Designing a minibinder for a pyridoxamine 5'-phosphate oxidase family protein

The target is a pyridoxamine 5'-phosphate oxidase family protein from Chloroflexota.

Target sequence: MDSKTEQRLQTERNIWLATNRADGRPHLVPVWFVWWNGRFYLGIQSGSVKAQNLARNPKVSLALEDGVRVVICEGTAVSLPSPISPELNQIFQTKYNWNFATDNEYDLLIQITPDKWLTWTGGDAEGNGGE

Starting binder sequence: QSEAYRRALDEAQRRGVERARRIARQTAEQNGVSEEDLAEIQREASRSEERVVAEIRRNGEPDPLDVGNIAFLQYMSVFWRLAPEVLARR

The two are predicted to dock like this:
């Protein structure tokens, strides 16, 4: 993964998360996330649709917001047990000023391991501009 | 829409916004944003999330916790956009 993609994953605040409902209909919502040690980390509510979907089917897709400079990742989710590691909790605090460890409503920590990436960055404009 | 469903949506939205307001206040205090500027930012963030949630509720039957999370995220996105602009004026 190149350094531009790494920087965007460290600085961008929202990522779109696609999960699978029981009937096969996709669920797609934005979430906060942390990129750390080659994985995504999400703090979510255990009663939410996305949490229920992940319990049935851990396969996900993630995408950053920009459709021109694209970062798409297919991954596999697992829930991590409490308590959150202090280092990871500090990363949530630094990025969002949010203490996951003490949040009684966002009570489920999800780790997503990347399986496949699809990324591109804006180089196509040179080919289209004159010719 | 049942009354219980409407109450669940309202409660989820309220909780999401309450959480957002706490984080915003804490962040503003840590970074020296004045009370007057914070109040203005929070008014804009509230207007924005209210419009978004109202649109979502008109357009479908959203899940209450998704609405709460969306309200939270929308409020915070406005806060993160506006707070640096205020600090840059200092």
């Amino acid at each position: 993964m190149d350094s531009k993609t790494e920087q965007r994953l460290q600085t961008e605040r929202n990522i779109w998360l696609a999960t699978n409902r029981a009937d096969g209909r996709p669920h797609l919502v934005p979430v906060w996330f942390v990129w750390w040690n080659g994985r995504f980390y999400l703090g979510i509510q255990s009663g939410s649709v996305k949490a229920q979907n992940l319990a049935r089917n851990p396969k996900v897709s993630l995408a950053l917001e920009d459709g021109v400079r694209v970062v798409i990742c297919e991954g596999t989710a697992v829930s991590l047990p409490s308590p959150i590691s202090p280092e990871l909790n500090q990363i949530f605090q630094t990025k969002y000023n949010w203490n996951f460890a003490t949040d009684n409503e966002y009570d489920l920590l999800i780790q997503i391991t990347p399986d496949k990436w699809l990324t591109w960055t804006g180089g196509d404009a040179e080919g289209n501009g004159g010719e | 829409q049942s009354e219980a469903y409407r109450r669940a949506l309202d409660e989820a939205q309220r909780r999401g916004v309450e959480r957002a307001r706490r984080i915003a206040r804490q962040t503003a205090e840590q970074n020296g944003v004045s009370e007057e500027d914070l109040a203005e930012i929070q008014r804009e963030a509230s207007r924005s999330e209210e419009r978004v949630v109202a649109e979502i509720r008109r357009n479908g039957e959203p899940d209450p916790l998704d609405v709460g999370n969306i309200a939270f995220l929308q409020y915070m996105s406005v806060f993160w956009r506006l707070a640096p602009e205020v600090l840059a004026r200092r």

All structures here are computer models, and every effect on binding is predicted from them rather than measured.

1. Problem: The starting binder is the first template, meaning the best design so far. Would D66N/L73V hurt how it sticks to the target? Solution: Yes, it is predicted to hurt. In binder helix 3, Asp66 hydrogen-bonds to target His27 and forms a salt bridge with Lys50, while the binder's Leu73 rests against target Pro30 and Trp32. The variant cannot be placed reliably on the target; lost charge, reduced packing or both may be responsible.

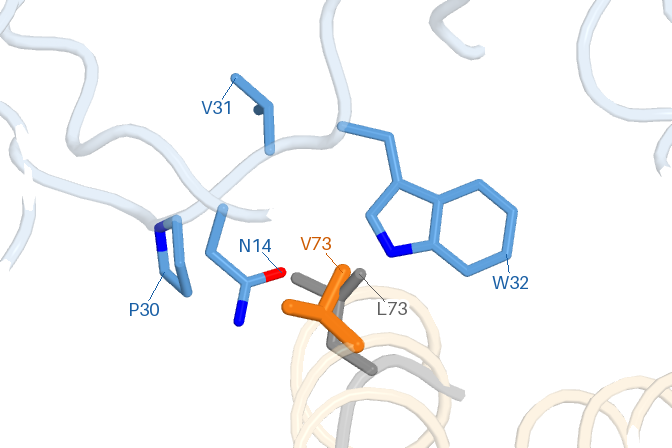
L73V beside target Pro30, Val31 and Trp32, with the old side chain gray, the new one orange and target residues blue. Here and below, any dashes link polar atoms that lie close in one sampled model; the text follows the consensus of the predictions, so the two can differ.

2. Problem: Would ordering N69L give a better binder than the template? Solution: No, an equivalent one is predicted, so the template stays. In binder helix 3, Asn69 hydrogen-bonds to target Tyr106 and the Pro30 backbone. Leucine instead touches target Val29, and binder Asp66 loses its salt bridge. The new nonpolar contact may offset these losses.

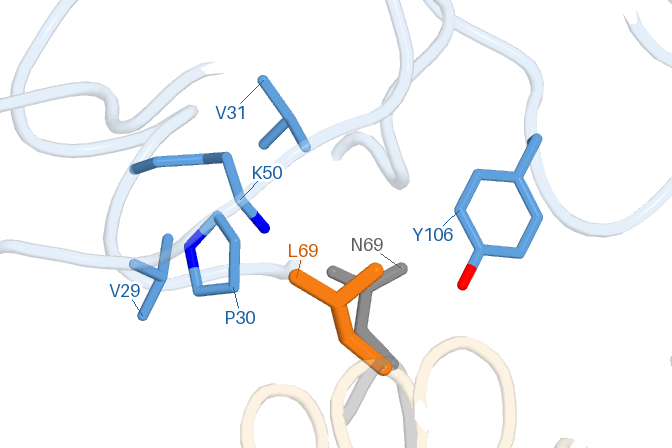
N69L with target Val29, Pro30, Lys50 and Tyr106.

3. Problem: Is the D63G/D66Q variant a stronger binder than the template, or a weaker one? Solution: A far weaker one is predicted. The binder's loop residue Asp63 lies against target Val49, and its Asp66 pairs with target Lys50. No dependable bound structure emerges, but removing two negative charges near a lysine is a plausible cause.

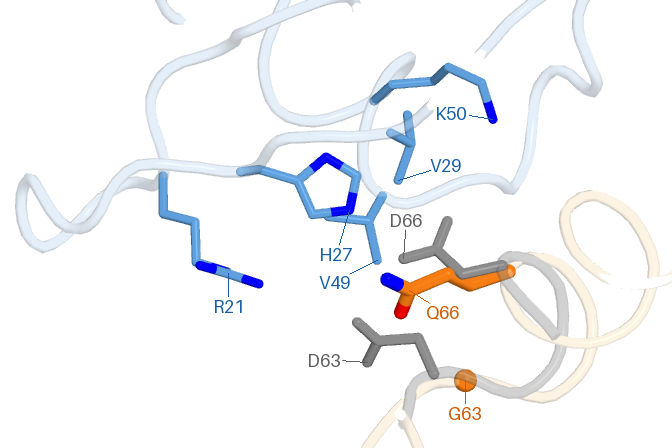
D63G/D66Q with target His27, Val49 and Lys50.

4. Problem: How would binding shift if the binder took on D63Y/L65E? Solution: It is expected to weaken greatly. The loop aspartate becomes a bulky ring, and Leu65 of binder helix 3, which covers target Gln45, Gly47 and Ser48, gives way to a charged residue. The variant's placement is uncertain, and either edit could be at fault.

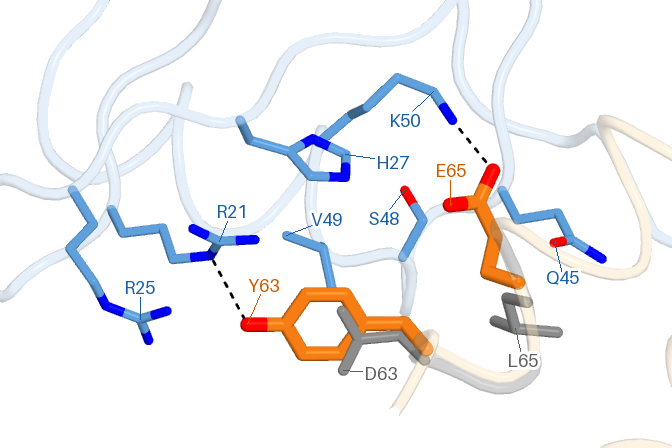
D63Y/L65E with target Gln45, Ser48 and Val49.

5. Problem: Would I23M/A54G hurt the binder's hold on the target? Solution: No, it is predicted to help, and this variant becomes the template. In binder helix 1, Ile23 touches only target Trp98, whereas the longer, flexible methionine also reaches Trp32. Binder position 54, in helix 2, has no consistent target contact before or after. Added packing may explain the gain, though neither edit is tested alone.

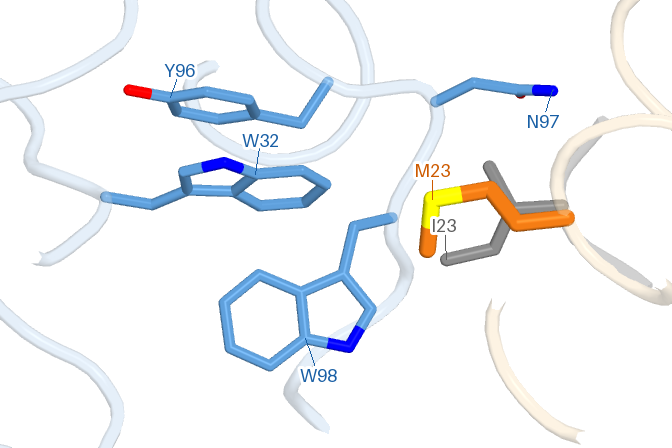
I23M with target Trp32 and Trp98.

6. Problem: Would ordering R15H/T27I give a better binder? Solution: No, a far worse one is predicted. In binder helix 1, Arg15 forms a salt bridge with target Glu105, and the binder's Thr27 hydrogen-bonds to target Asn97. Histidine is shorter and mostly neutral, and isoleucine has no hydroxyl, so both links may fail, although no reliable model shows this.

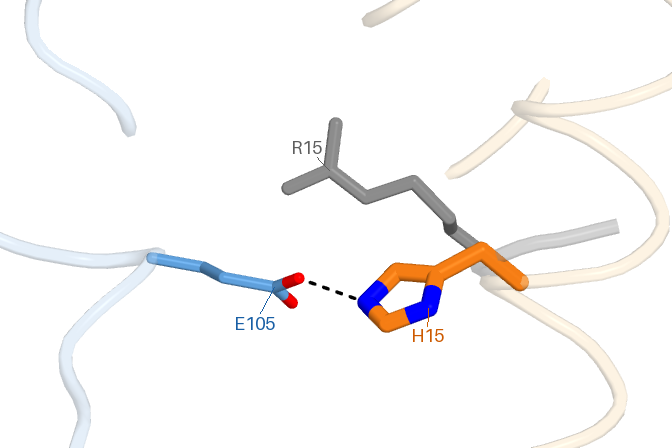
R15H with target Glu105.

7. Problem: Which better describes the D63M variant, stronger or weaker than the template? Solution: Far weaker, by prediction. In the current template, Asp63 forms a salt bridge with target Arg21 as well as touching Val49. Methionine's contacts cannot be assigned, but this single edit suggests that the loop benefits from a short acidic residue, consistent with the glycine and tyrosine variants.

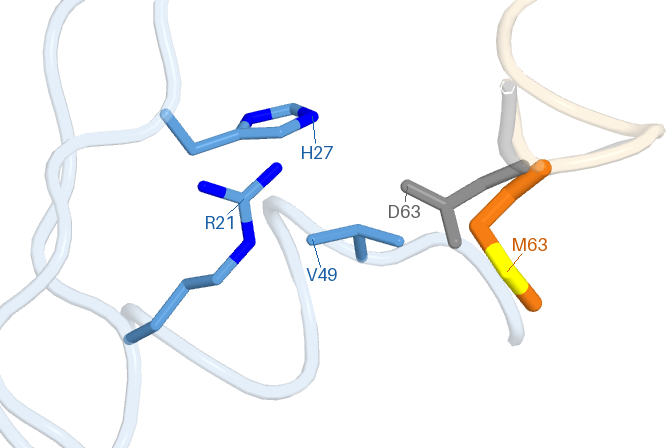
D63M with target Arg21 and Val49.

8. Problem: How would binding shift with F72M? Solution: It is predicted to strengthen greatly, and the edit joins the template. Both side chains at this helix 3 position lie against target Trp32, but binder Ile70 now meets target Pro30, and binder Leu73 reaches target Val31. Replacing a rigid ring with a flexible chain may let the helix settle more snugly.

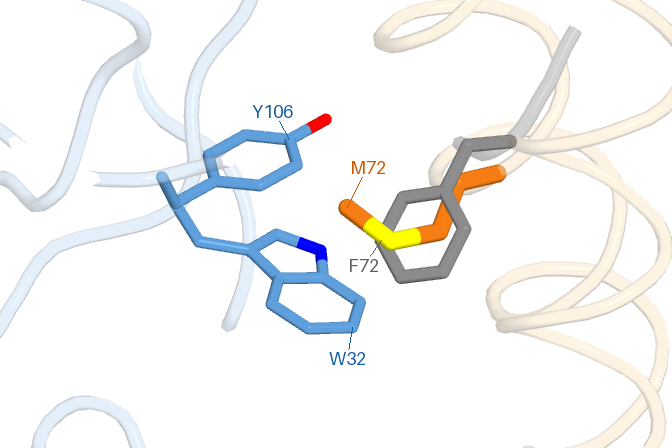
F72M with target Trp32 and Tyr106.

9. Problem: Would N69T/L73I hurt binding? Solution: No, it is expected to help, and both edits are carried forward. In binder helix 3, Thr69 keeps the hydrogen bond to target Tyr106, and the binder's Ile73 still covers target Pro30, Val31 and Trp32. These unchanged partners do not explain the gain or show which edit supplies it.

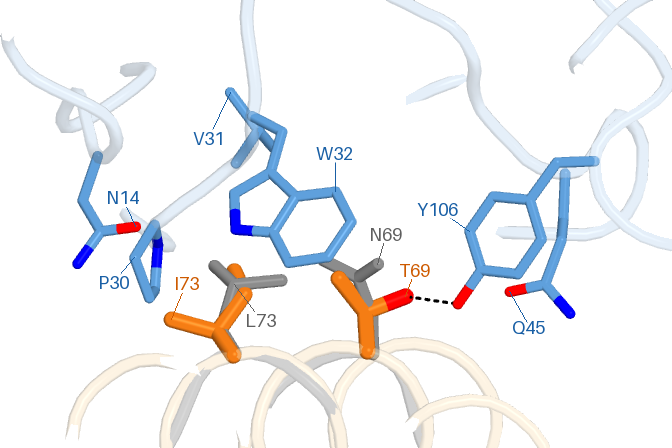
N69T/L73I with target Pro30, Val31, Trp32 and Tyr106.

10. Problem: Would ordering Q13V/Q26S improve on the template? Solution: No, predicted binding is equivalent, so neither helix 1 edit is kept. Binder position 13 makes no lasting target contact either way. Binder Ser26 hydrogen-bonds to target Asn97, which glutamine only leaned against, but binder Gln30 loses its own bond to that residue, perhaps an even trade.

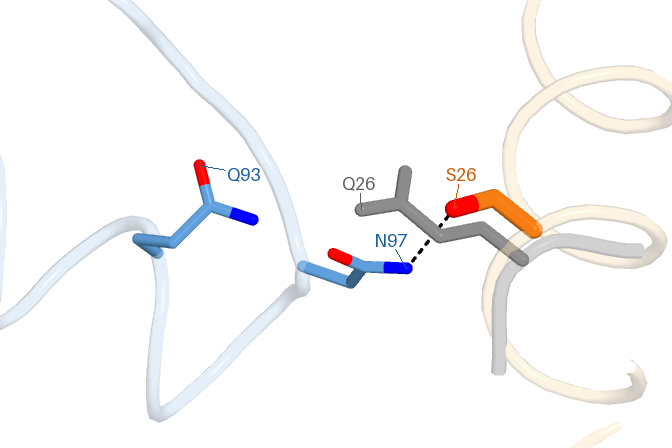
Q26S with target Gln93 and Asn97.

11. Problem: Is the T27S/D66K variant stronger or weaker than the template? Solution: It is computed to be far weaker. Binder Ser27 keeps the hydrogen bond to target Asn97. Binder Lys66, however, loses aspartate's links to target His27 and Lys50 and only grazes Val29. Binder Asp63 also loses its hydrogen bond to the target's Val49 backbone, and binder Ile70 leaves target Pro30. Charge reversal is the likelier cause, though it is not isolated.

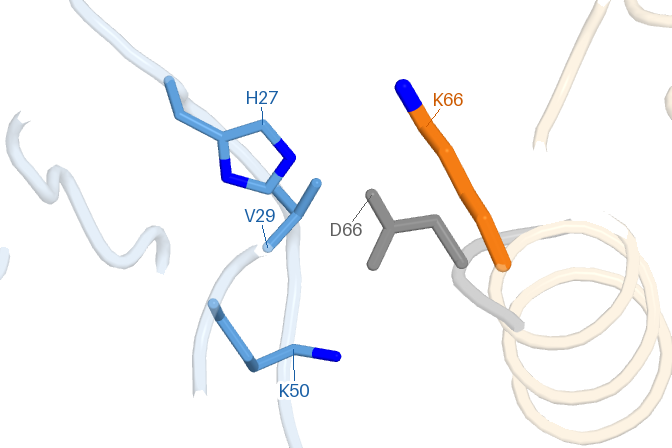
D66K with target His27, Val29 and Lys50.

12. Problem: How would binding shift if the binder took on R19P? Solution: It is predicted to weaken sharply. Binder Arg19 forms salt bridges with target Asp103 and Glu105 and rests on Tyr106. Proline has no charge to offer this acidic loop and may also distort binder helix 1; the variant yields no trustworthy bound arrangement.

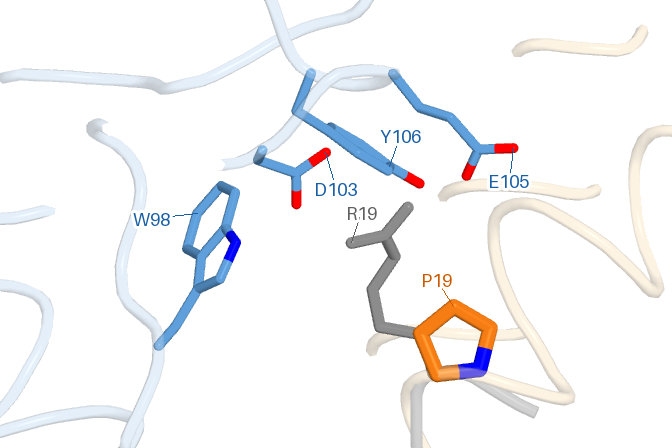
R19P, laid onto the earlier design's pose, with target Asp103, Glu105 and Tyr106.

13. Problem: Would W80K hurt how the binder sticks? Solution: Yes, it is predicted to hurt. In binder helix 3, Trp80 spreads across target Arg13, Trp32 and Tyr96. Lysine retains only the arginine contact and brings two positive charges close together, which probably adds repulsion.

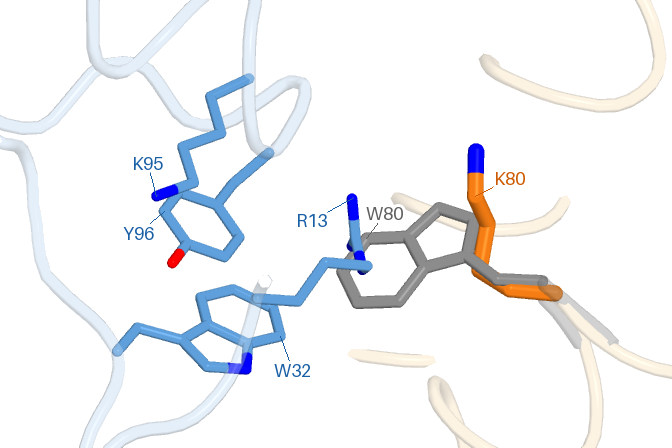
W80K with target Arg13, Trp32 and Tyr96.

14. Problem: Would ordering I73Q/W80R give a better binder? Solution: No, a far worse one is expected. Binder Gln73 still touches target Val31 and Trp32 and hydrogen-bonds to the Pro30 and Trp32 backbones, but gives up packing against the proline. Binder Arg80 touches only the like-charged target Arg13. Binder Thr69 gains a hydrogen bond to target Gln45, while binder Ser77 loses one to target Asn14. The new bonds apparently cannot repay repulsion and lost nonpolar contact.

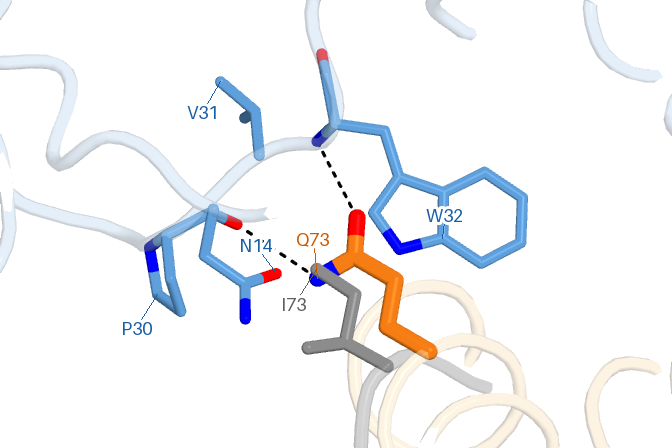
I73Q with target Asn14, Pro30, Val31 and Trp32.

15. Problem: Which better describes the W80M variant, stronger or weaker? Solution: Neither; predicted binding is equivalent, and the template stays. Like lysine, methionine touches only target Arg13, but it is neutral. This suggests that positive charge, more than loss of the ring, explains the W80K result.

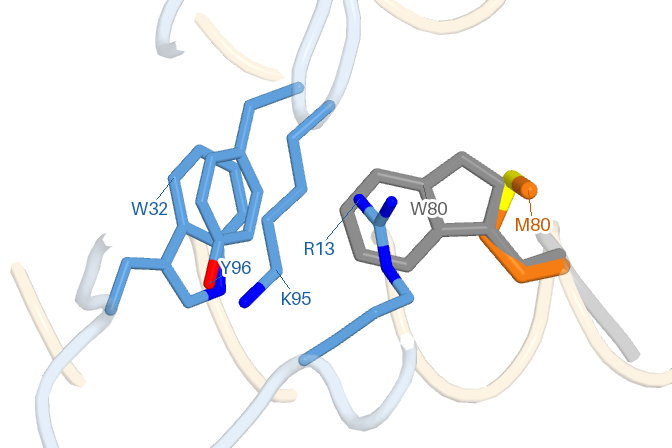
W80M with target Arg13, Trp32 and Tyr96.

16. Problem: How would binding shift with T69D/I73L? Solution: It is predicted to weaken. Binder Asp69 keeps the hydrogen bond to target Tyr106, packs against that residue and gains a salt bridge with Lys50, while binder Leu73 keeps isoleucine's partners. Binder Asp63 trades its hydrogen bond to target Val49 for a salt bridge with Arg21, and binder Ser77 loses its bond to target Asn14. These mixed changes do not clearly explain the decline.

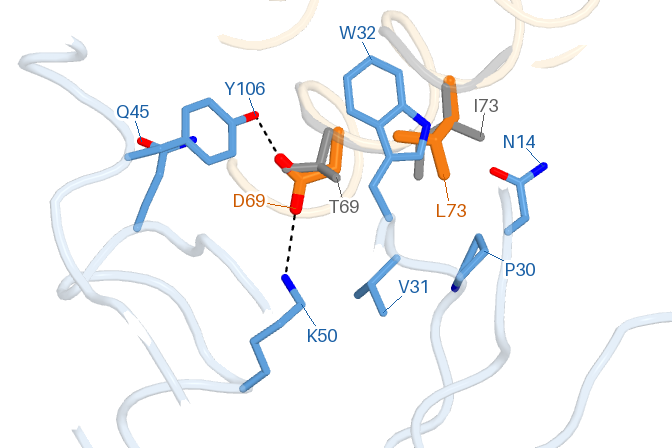
T69D/I73L with target Pro30, Trp32, Lys50 and Tyr106.

The best design is variant 9, which carries I23M/A54G/N69T/F72M/L73I and is predicted to bind far better than the starting binder.

Final sequence: QSEAYRRALDEAQRRGVERARRMARQTAEQNGVSEEDLAEIQREASRSEERVVGEIRRNGEPDPLDVGTIAMIQYMSVFWRLAPEVLARR

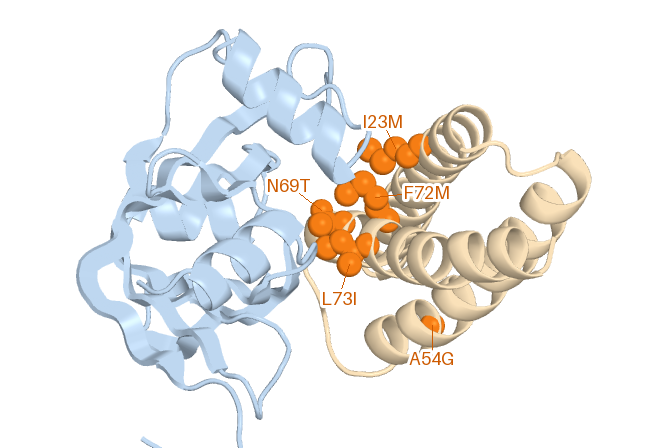
The final complex, with the target pale blue, the binder pale orange and side chains that differ from the start as orange spheres.

The predictions favor a nonpolar center, with binder Met23, Met72, Ile73 and Met76 around target Trp32, and binder Ile70 on target Pro30. Methionine in place of phenylalanine at 72 is the clearest single gain. Binder position 80 accepts tryptophan or methionine, and position 69 suits a neutral residue such as threonine.

Around this center, they favor complementary charges: binder Arg15 and Arg19 facing the target's acidic Asp103 and Glu105 loop, and binder Asp63 and Asp66 near target Arg21, His27 and Lys50. The best design also keeps Leu65 against a target loop, and hydrogen bonds from its Thr27 and Gln30 to target Asn97. The predictions argue against removing those charges, placing positive charge at binder position 66 or 80, putting proline at 19, or assuming that extra polar contacts alone improve binding.